Side-chain replacements in a minibinder for a YopX family protein

The target, a YopX family protein from the Bacillus subtilis group: MNTAYRVWDGENMHYGDDVNLTLFIRDKVWTLYKDSAGLCPDIVASSQDGKSVLMWGTGLKDKSLYDGDIVKYGTFNYQKGVICYDTHQATFKIVPVLFYLENAGNGGWTGNSIRKTVPLKVIGDVYQNSELLVGVK

The starting minibinder, 71 residues long: SKIFTVVIKPTDEDEVELELTKDEVLEIVDEYEDYLRRNGKPVDTTVSVDGKEFRLRDIDALREYMEAVEQ

Modelled complex:
Amino acid sequence: MNTAYRVWDGENMHYGDDVNLTLFIRDKVWTLYKDSAGLCPDIVASSQDGKSVLMWGTGLKDKSLYDGDIVKYGTFNYQKGVICYDTHQATFKIVPVLFYLENAGNGGWTGNSIRKTVPLKVIGDVYQNSELLVGVK
Amino acid sequence: SKIFTVVIKPTDEDEVELELTKDEVLEIVDEYEDYLRRNGKPVDTTVSVDGKEFRLRDIDALREYMEAVEQ
């Protein structure tokens, strides 16, 4: 089973394929630990620290796509979009940047299904590359 | 059903390789025809299907080829 994740800690992105990381989830709280030379692992990020964000991978075969990725997509003319999880339809979508910026955060997203017939390329993410969200249209 | 190796070669972007069924290739053809109807301007993109090249300017050739191919 693919349970790919990454965590933005407010400064750095941590990918869950790092063998030194442990994601702990209990009672609506998550904490990311990293192995250390000391007796206890270091806390890198937490759902309760007011700044960190947990992002799940889409789980699509042969694609390394995560919630919050900025992509160029299209077969004939490329557009910019953001990979978002639509809680109303329980699926990941490619949301055009304009619609991403207009969304009020209600968990529903206007966007396109991620289809293998539509090429896409990750060009950044909304935390490390927010500059890619400007100048659209 | 048979899986075709499809390479999309846009003029200004990296090539993209896809593994698609006949119906999925025909879906691309349908989407391009719709794109042309809305925009009126063809794109200079080449699509290769198992090594056989087609220019999207001649989308009818790709459609005819795919419709003749056994699945």

The site lies mainly on two target loops, one running from Gly74 to Tyr78 and the other from Arg115 to Pro119, with Lys72, Leu120 and Lys121 on adjoining strands. It mixes aromatic and other nonpolar surfaces with positive charges, and the binder meets it chiefly through its first two strands and first helix.

All structures and outcomes here are model predictions; none comes from an experiment. Each variant is made from, and compared with, the best design so far, called the parent sequence. Replacements are always in the binder.

1. Problem: Pro10, on the first strand, rests against target Tyr78, while Glu24, on the first helix, touches target Thr117 and forms a salt bridge with Lys116. What does P10H+E24D do? Solution: The pair is expected to help, and the variant becomes the parent sequence. His10 hydrogen-bonds to the backbone of target Gly74 and lies along Thr75 through Tyr78, while Asp24 keeps the glutamate's contacts. Binder Asp14 gains a salt bridge to target Lys72, though Glu19 loses a backbone hydrogen bond to target Lys116. Histidine's wider reach and ability to donate a hydrogen bond may explain the gain, but neither replacement is tested alone.

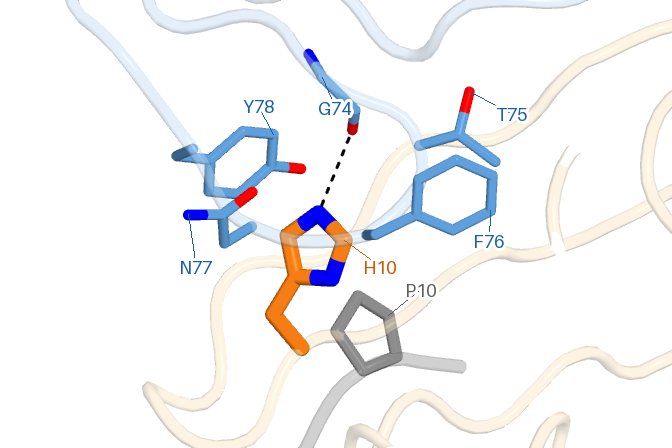
P10H beside target Gly74 through Tyr78, with the old side chain in gray, the new one in orange and target residues in blue. Throughout, dashed lines are the polar contacts of just the one model drawn; the text goes by what most predictions agree on, which may be fewer bonds.

2. Problem: Val16, on the second strand, sits against target Pro119. How does V16I compare? Solution: No real difference is expected, so the parent sequence stays. Ile16 touches target Tyr78 and Leu120 as well as Pro119. There seems to be room for the extra carbon, but little to earn from it.

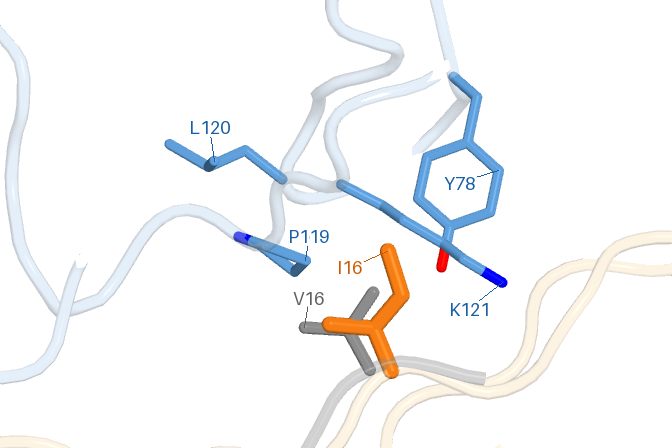
V16I with target Tyr78, Pro119, Leu120 and Lys121.

3. Problem: Leu56, in a loop, contacts target Phe76. What follows from L56I? Solution: The prediction is about level, and the replacement is not kept. Ile56 makes no lasting contact with the target. Binder Thr11 gains hydrogen bonds to the backbone of target Phe76, while binder Ile8 and Asp14 lose contacts. These shifts may cancel out, or the leucine contact may matter little.

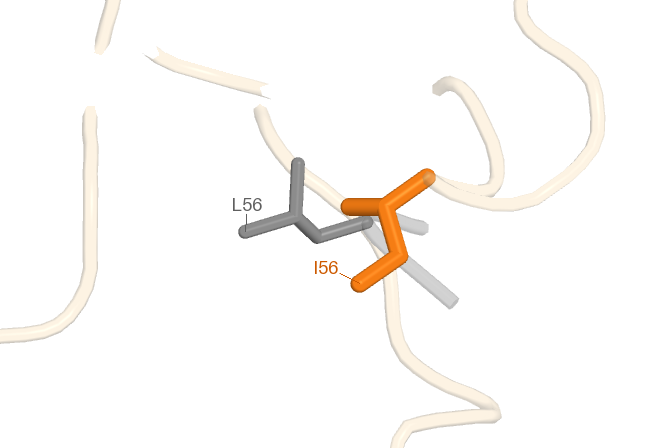
L56I with the old binder laid onto the new pose, and no target residue near enough to draw.

4. Problem: Ile8, on the first strand, meets target Pro119, and Ile28, on the first helix, meets target Thr117. What is the effect of I8W+I28H? Solution: This is expected to hurt and is discarded. The model cannot place the variant reliably, so its contacts are unknown. Tryptophan may be too bulky, or histidine too polar, for a spot that isoleucine fills.

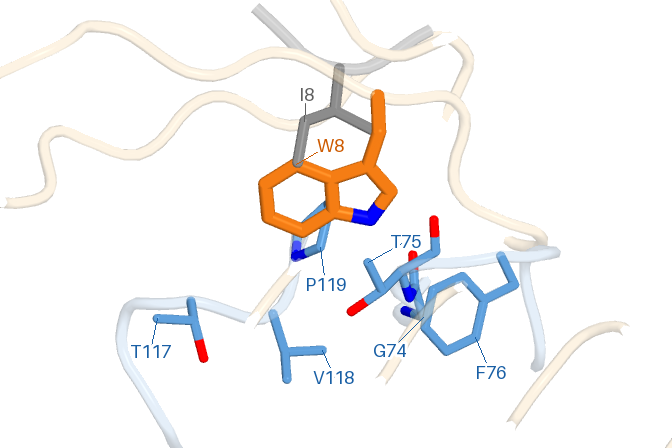
I8W with the variant laid onto the earlier design's pose, near target Gly74 to Phe76 and Thr117 to Pro119.

5. Problem: Leu18, on the second strand, grazes target Lys116, Thr117 and Pro119, and Asp24 touches the first two, pairing with the lysine's charge. How does L18K+D24E fare? Solution: The replacements are expected to hurt, leaving the parent sequence in place. No dependable binding arrangement emerges. Glutamate at 24 forms the salt bridge in the starting design, so suspicion falls more on Lys18, which would bring positive charge near target Lys116. The pair cannot settle that.

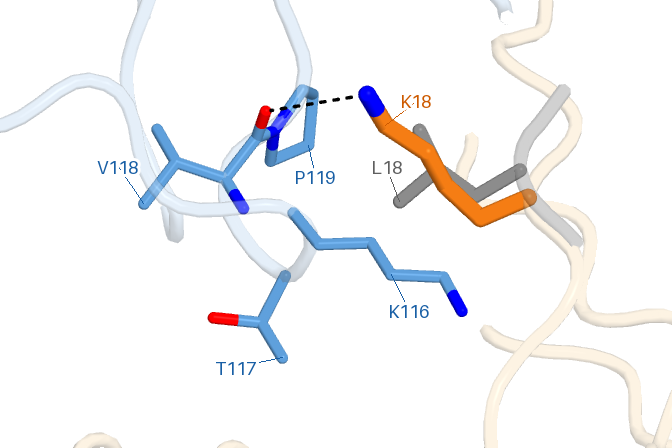
L18K with target Lys116, Thr117, Val118 and Pro119.

6. Problem: Ile8 contacts target Pro119, and Asp14, in a loop, touches target Tyr78 and forms a salt bridge with Lys72. What comes of I8K+D14T? Solution: It is expected to hurt badly and is dropped. The modelled complex is too uncertain to read. Together the replacements remove an acid and add a base beside a lysine-bearing surface, a plausible electrostatic penalty.

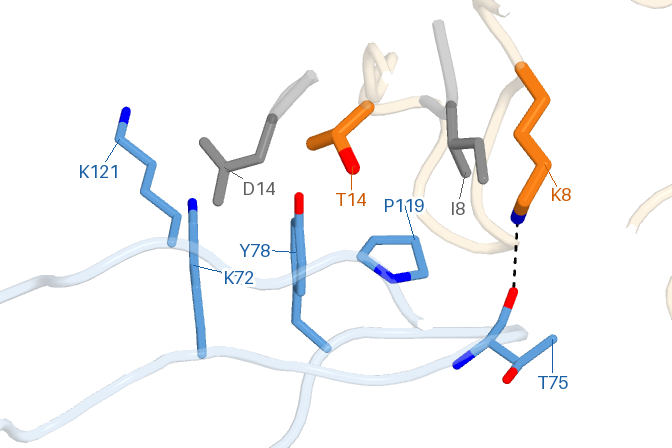
I8K+D14T with target Lys72, Thr75, Tyr78, Pro119 and Lys121.

7. Problem: Glu31, on the first helix, leans on target Phe76 and forms a salt bridge with Arg115. What happens with E31D? Solution: The variant is expected neither to help nor to hurt, and the parent sequence stands. Asp31 keeps both interactions, and binder Glu27 adds a hydrogen bond to target Thr117. The long, flexible arginine can probably reach either acid.

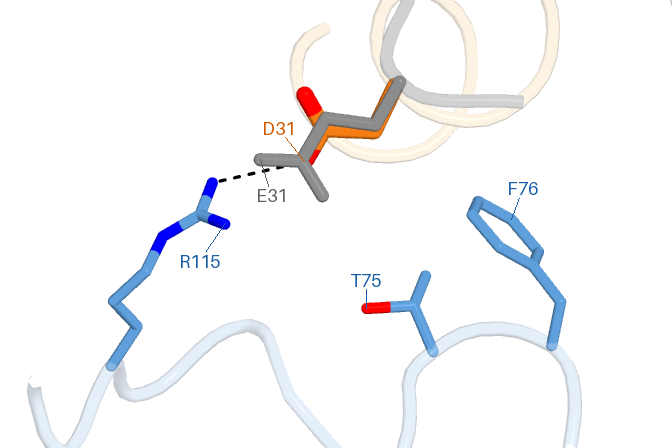
E31D with target Thr75, Phe76 and Arg115.

8. Problem: Ile28 lies against target Thr117. What does I28L do on its own? Solution: The replacement is expected to hurt, so isoleucine stays. The variant's position on the target is uncertain. Leucine has the same size and similar hydrophobicity but branches farther from the backbone, which suggests that shape matters here, either at the interface or within the binder's fold.

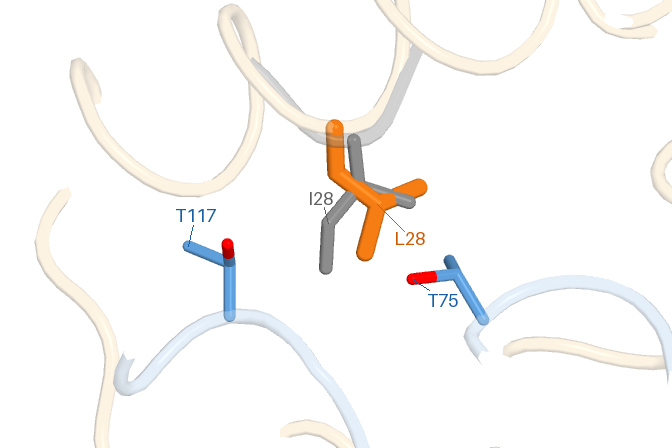
I28L with target Thr75 and Thr117.

9. Problem: Asp24 touches target Thr117 and holds a salt bridge to Lys116. How does D24F compare? Solution: Phenylalanine is expected to hurt severely and is not adopted. The model finds no trustworthy placement. A ring cannot form the salt bridge that both aspartate and glutamate make here, and its bulk may also crowd the target loop.

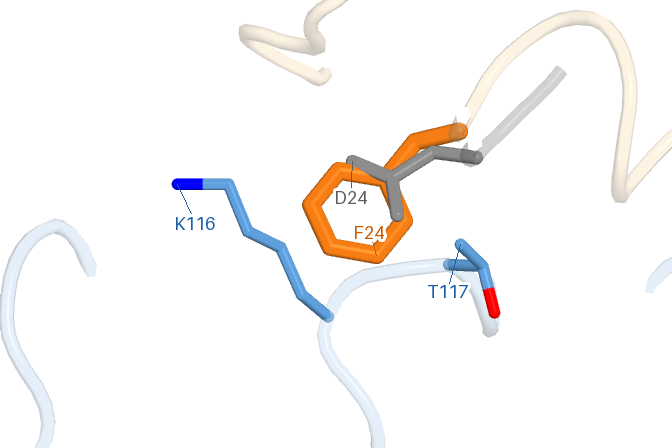
D24F with target Lys116 and Thr117.

10. Problem: Leu20, on the second strand, contacts target Lys116 and Thr117, while Tyr32, on the first helix, contacts target Phe76. What is the result of L20M+Y32F? Solution: Modest as the chemical changes look, they are expected to hurt greatly, and the parent sequence remains. No reliable contacts are available to explain this. Methionine's flexibility or the loss of tyrosine's polar hydroxyl could be responsible.

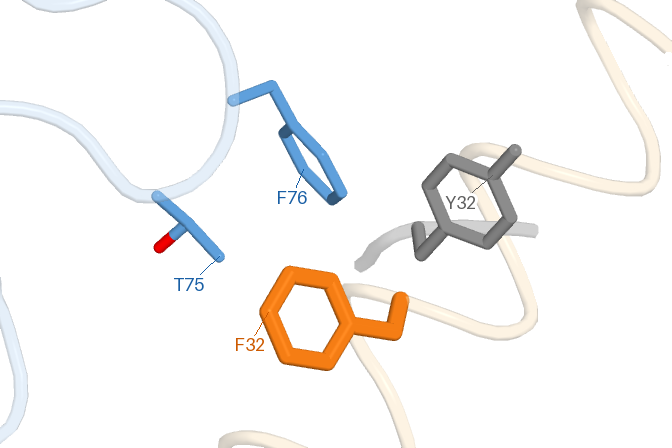
Y32F with target Thr75 and Phe76.

11. Problem: Tyr32 rests on target Phe76, and Arg38, on the same helix, has no regular partner on the target. What does Y32H+R38Q bring? Solution: This variant is expected to help greatly and takes over as the parent sequence. His32 keeps the Phe76 contact, touches target Thr75 and hydrogen-bonds to its backbone. Binder Asp14 gains a backbone hydrogen bond to target Tyr78, while Glu31 and Leu56 let go of target Phe76. A smaller ring with a hydrogen-bond donor plausibly suits this loop. Gln38 makes no consistent contact, but removing a positive charge could also contribute.

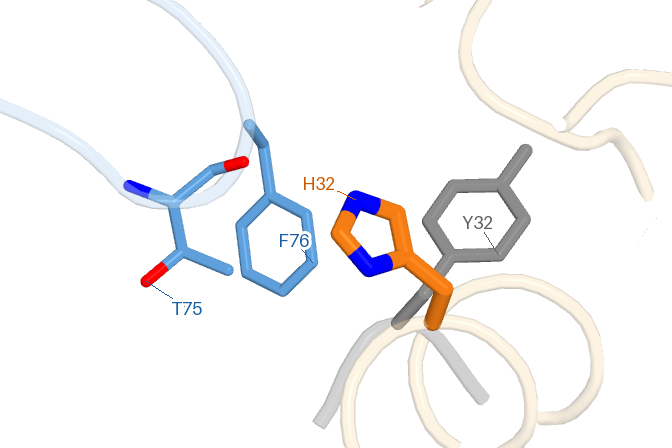
Y32H with target Thr75 and Phe76.

12. Problem: His10 hydrogen-bonds to the backbone of target Gly74 and touches Phe76 through Tyr78, while His32 bonds to the backbone of target Thr75 and touches Phe76. What does H10P+H32Y, which restores the starting residues, do? Solution: The reversal is expected to hurt a great deal, so both histidines are retained. Pro10 touches only target Tyr78 and Tyr32 only target Phe76. Both hydrogen bonds vanish, along with binder Asp14's bonds to target Lys72 and Tyr78. Because Asp24 and Gln38 are still present, the histidines appear important as a pair, though their separate shares are unknown.

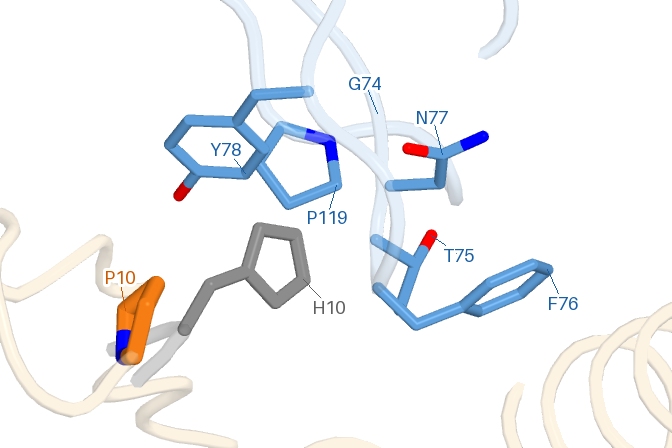
H10P with target Gly74 through Tyr78 and Pro119.

13. Problem: Asp24 forms a salt bridge with target Lys116, and Glu27, a helical turn away, forms one with target Arg115 and hydrogen-bonds to Thr117. How does D24Q+E27L fare? Solution: Losing these acids is expected to hurt heavily, and the variant is set aside. Its docking is unresolved. Neither glutamine nor leucine can balance the loop's positive charges, a likely cause that also fits the D24F result.

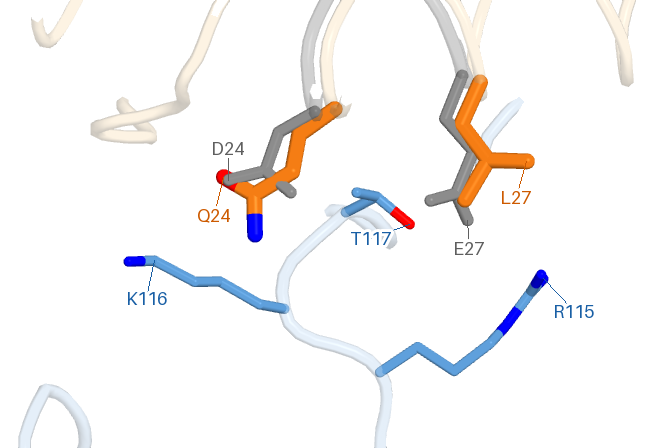
D24Q+E27L with target Arg115, Lys116 and Thr117.

14. Problem: Thr11, in the loop after the first strand, has no persistent target contact. What is the effect of T11N? Solution: It is expected to help, and Asn11 joins the parent sequence. The asparagine only brushes target Asn77. However, binder His10 adds a hydrogen bond to the backbone of target Thr75 and a contact with Pro119, and binder Asp14 settles against target Lys121. Binder Glu27 loses its bond to target Thr117. Asparagine often suits turns, so it may act by seating its neighbours better.

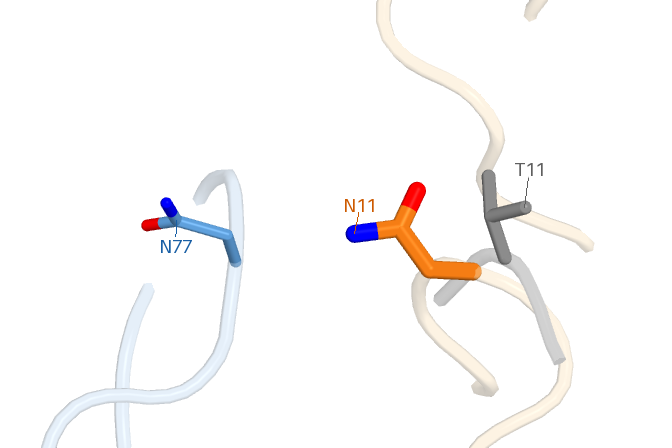
T11N with target Asn77.

15. Problem: Leu18 now lies against target Thr117 and Pro119, whereas Met66, on the second helix, stays clear of the target. What follows from L18M+M66R? Solution: The combination is expected to hurt and is not carried forward. Met18 keeps only the Pro119 contact, and binder Leu20 also slips off target Thr117, although Glu27 regains its bond there. Arg66 finds no partner on the target. Looser nonpolar packing may be the cause, but arginine could also disturb the fold or the overall charge.

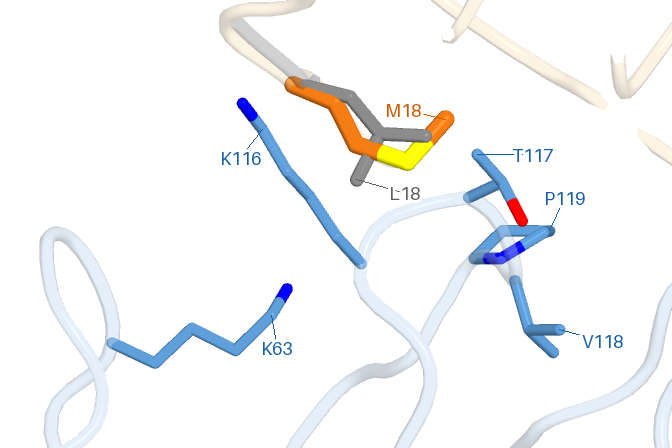
L18M with target Lys63 and Lys116 through Pro119.

16. Problem: Ser48, on the third strand, makes no sustained contact with the target. How does S48T compare? Solution: Essentially no change is expected, and serine stays. Thr48 is likewise out of contact, so its added methyl group probably has little influence on the interface.

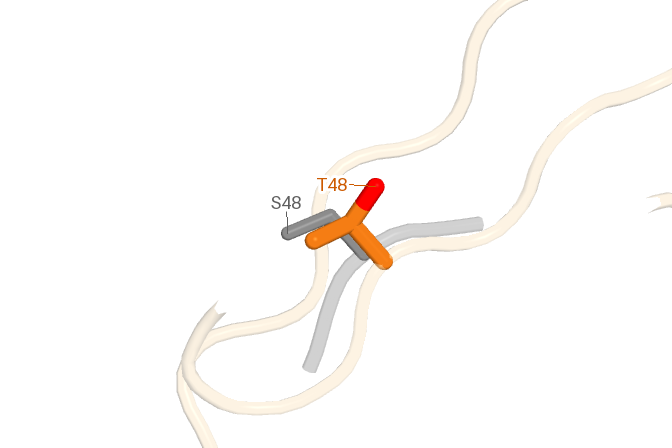
S48T, with no target residue near enough to draw.

The best design overall is variant 14, which carries P10H+T11N+E24D+Y32H+R38Q: SKIFTVVIKHNDEDEVELELTKDDVLEIVDEHEDYLRQNGKPVDTTVSVDGKEFRLRDIDALREYMEAVEQ

It is predicted to be far better than the starting minibinder, and its interface is modelled with confidence.

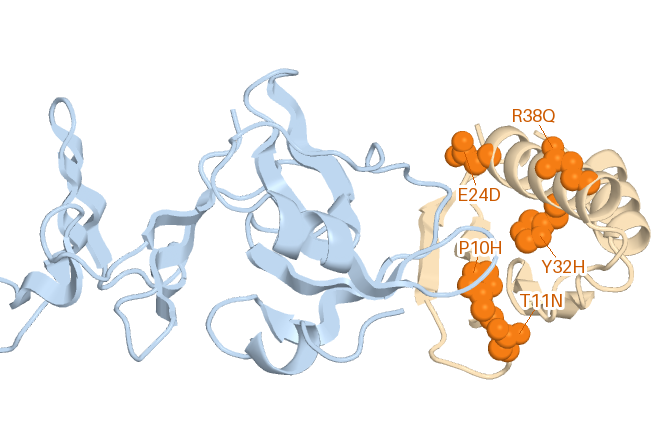
The final complex, with the target in pale blue, the binder in pale orange and side chains that differ from the start as orange spheres.

What does this target want from a binder? Along the target's Gly74 to Tyr78 loop, the predictions favor rings that can also hydrogen-bond to the backbone, supplied by binder His10 and His32. They favor asparagine over threonine at neighbouring position 11. Binder Tyr35 and Val43 add cover for target Phe76.

Opposite the target's positive charges, the predictions favor acids: Asp14 for target Lys72 and Lys121, Asp24 for target Lys116, and Glu27 and Glu31 for target Arg115. Aspartate serves about equally well at 31. Over target Thr117 and Pro119 they favor branched aliphatic side chains, namely binder Ile8, Leu18, Leu20 and Ile28, with valine or isoleucine at 16.

The clearest things to avoid are a bulky, uncharged ring at 24 and leucine at 28, each predicted to hurt alone. Evidence from paired replacements also argues against removing the acids at 14 and 27, placing lysine at 8 or 18, or exchanging the interface leucines for methionine.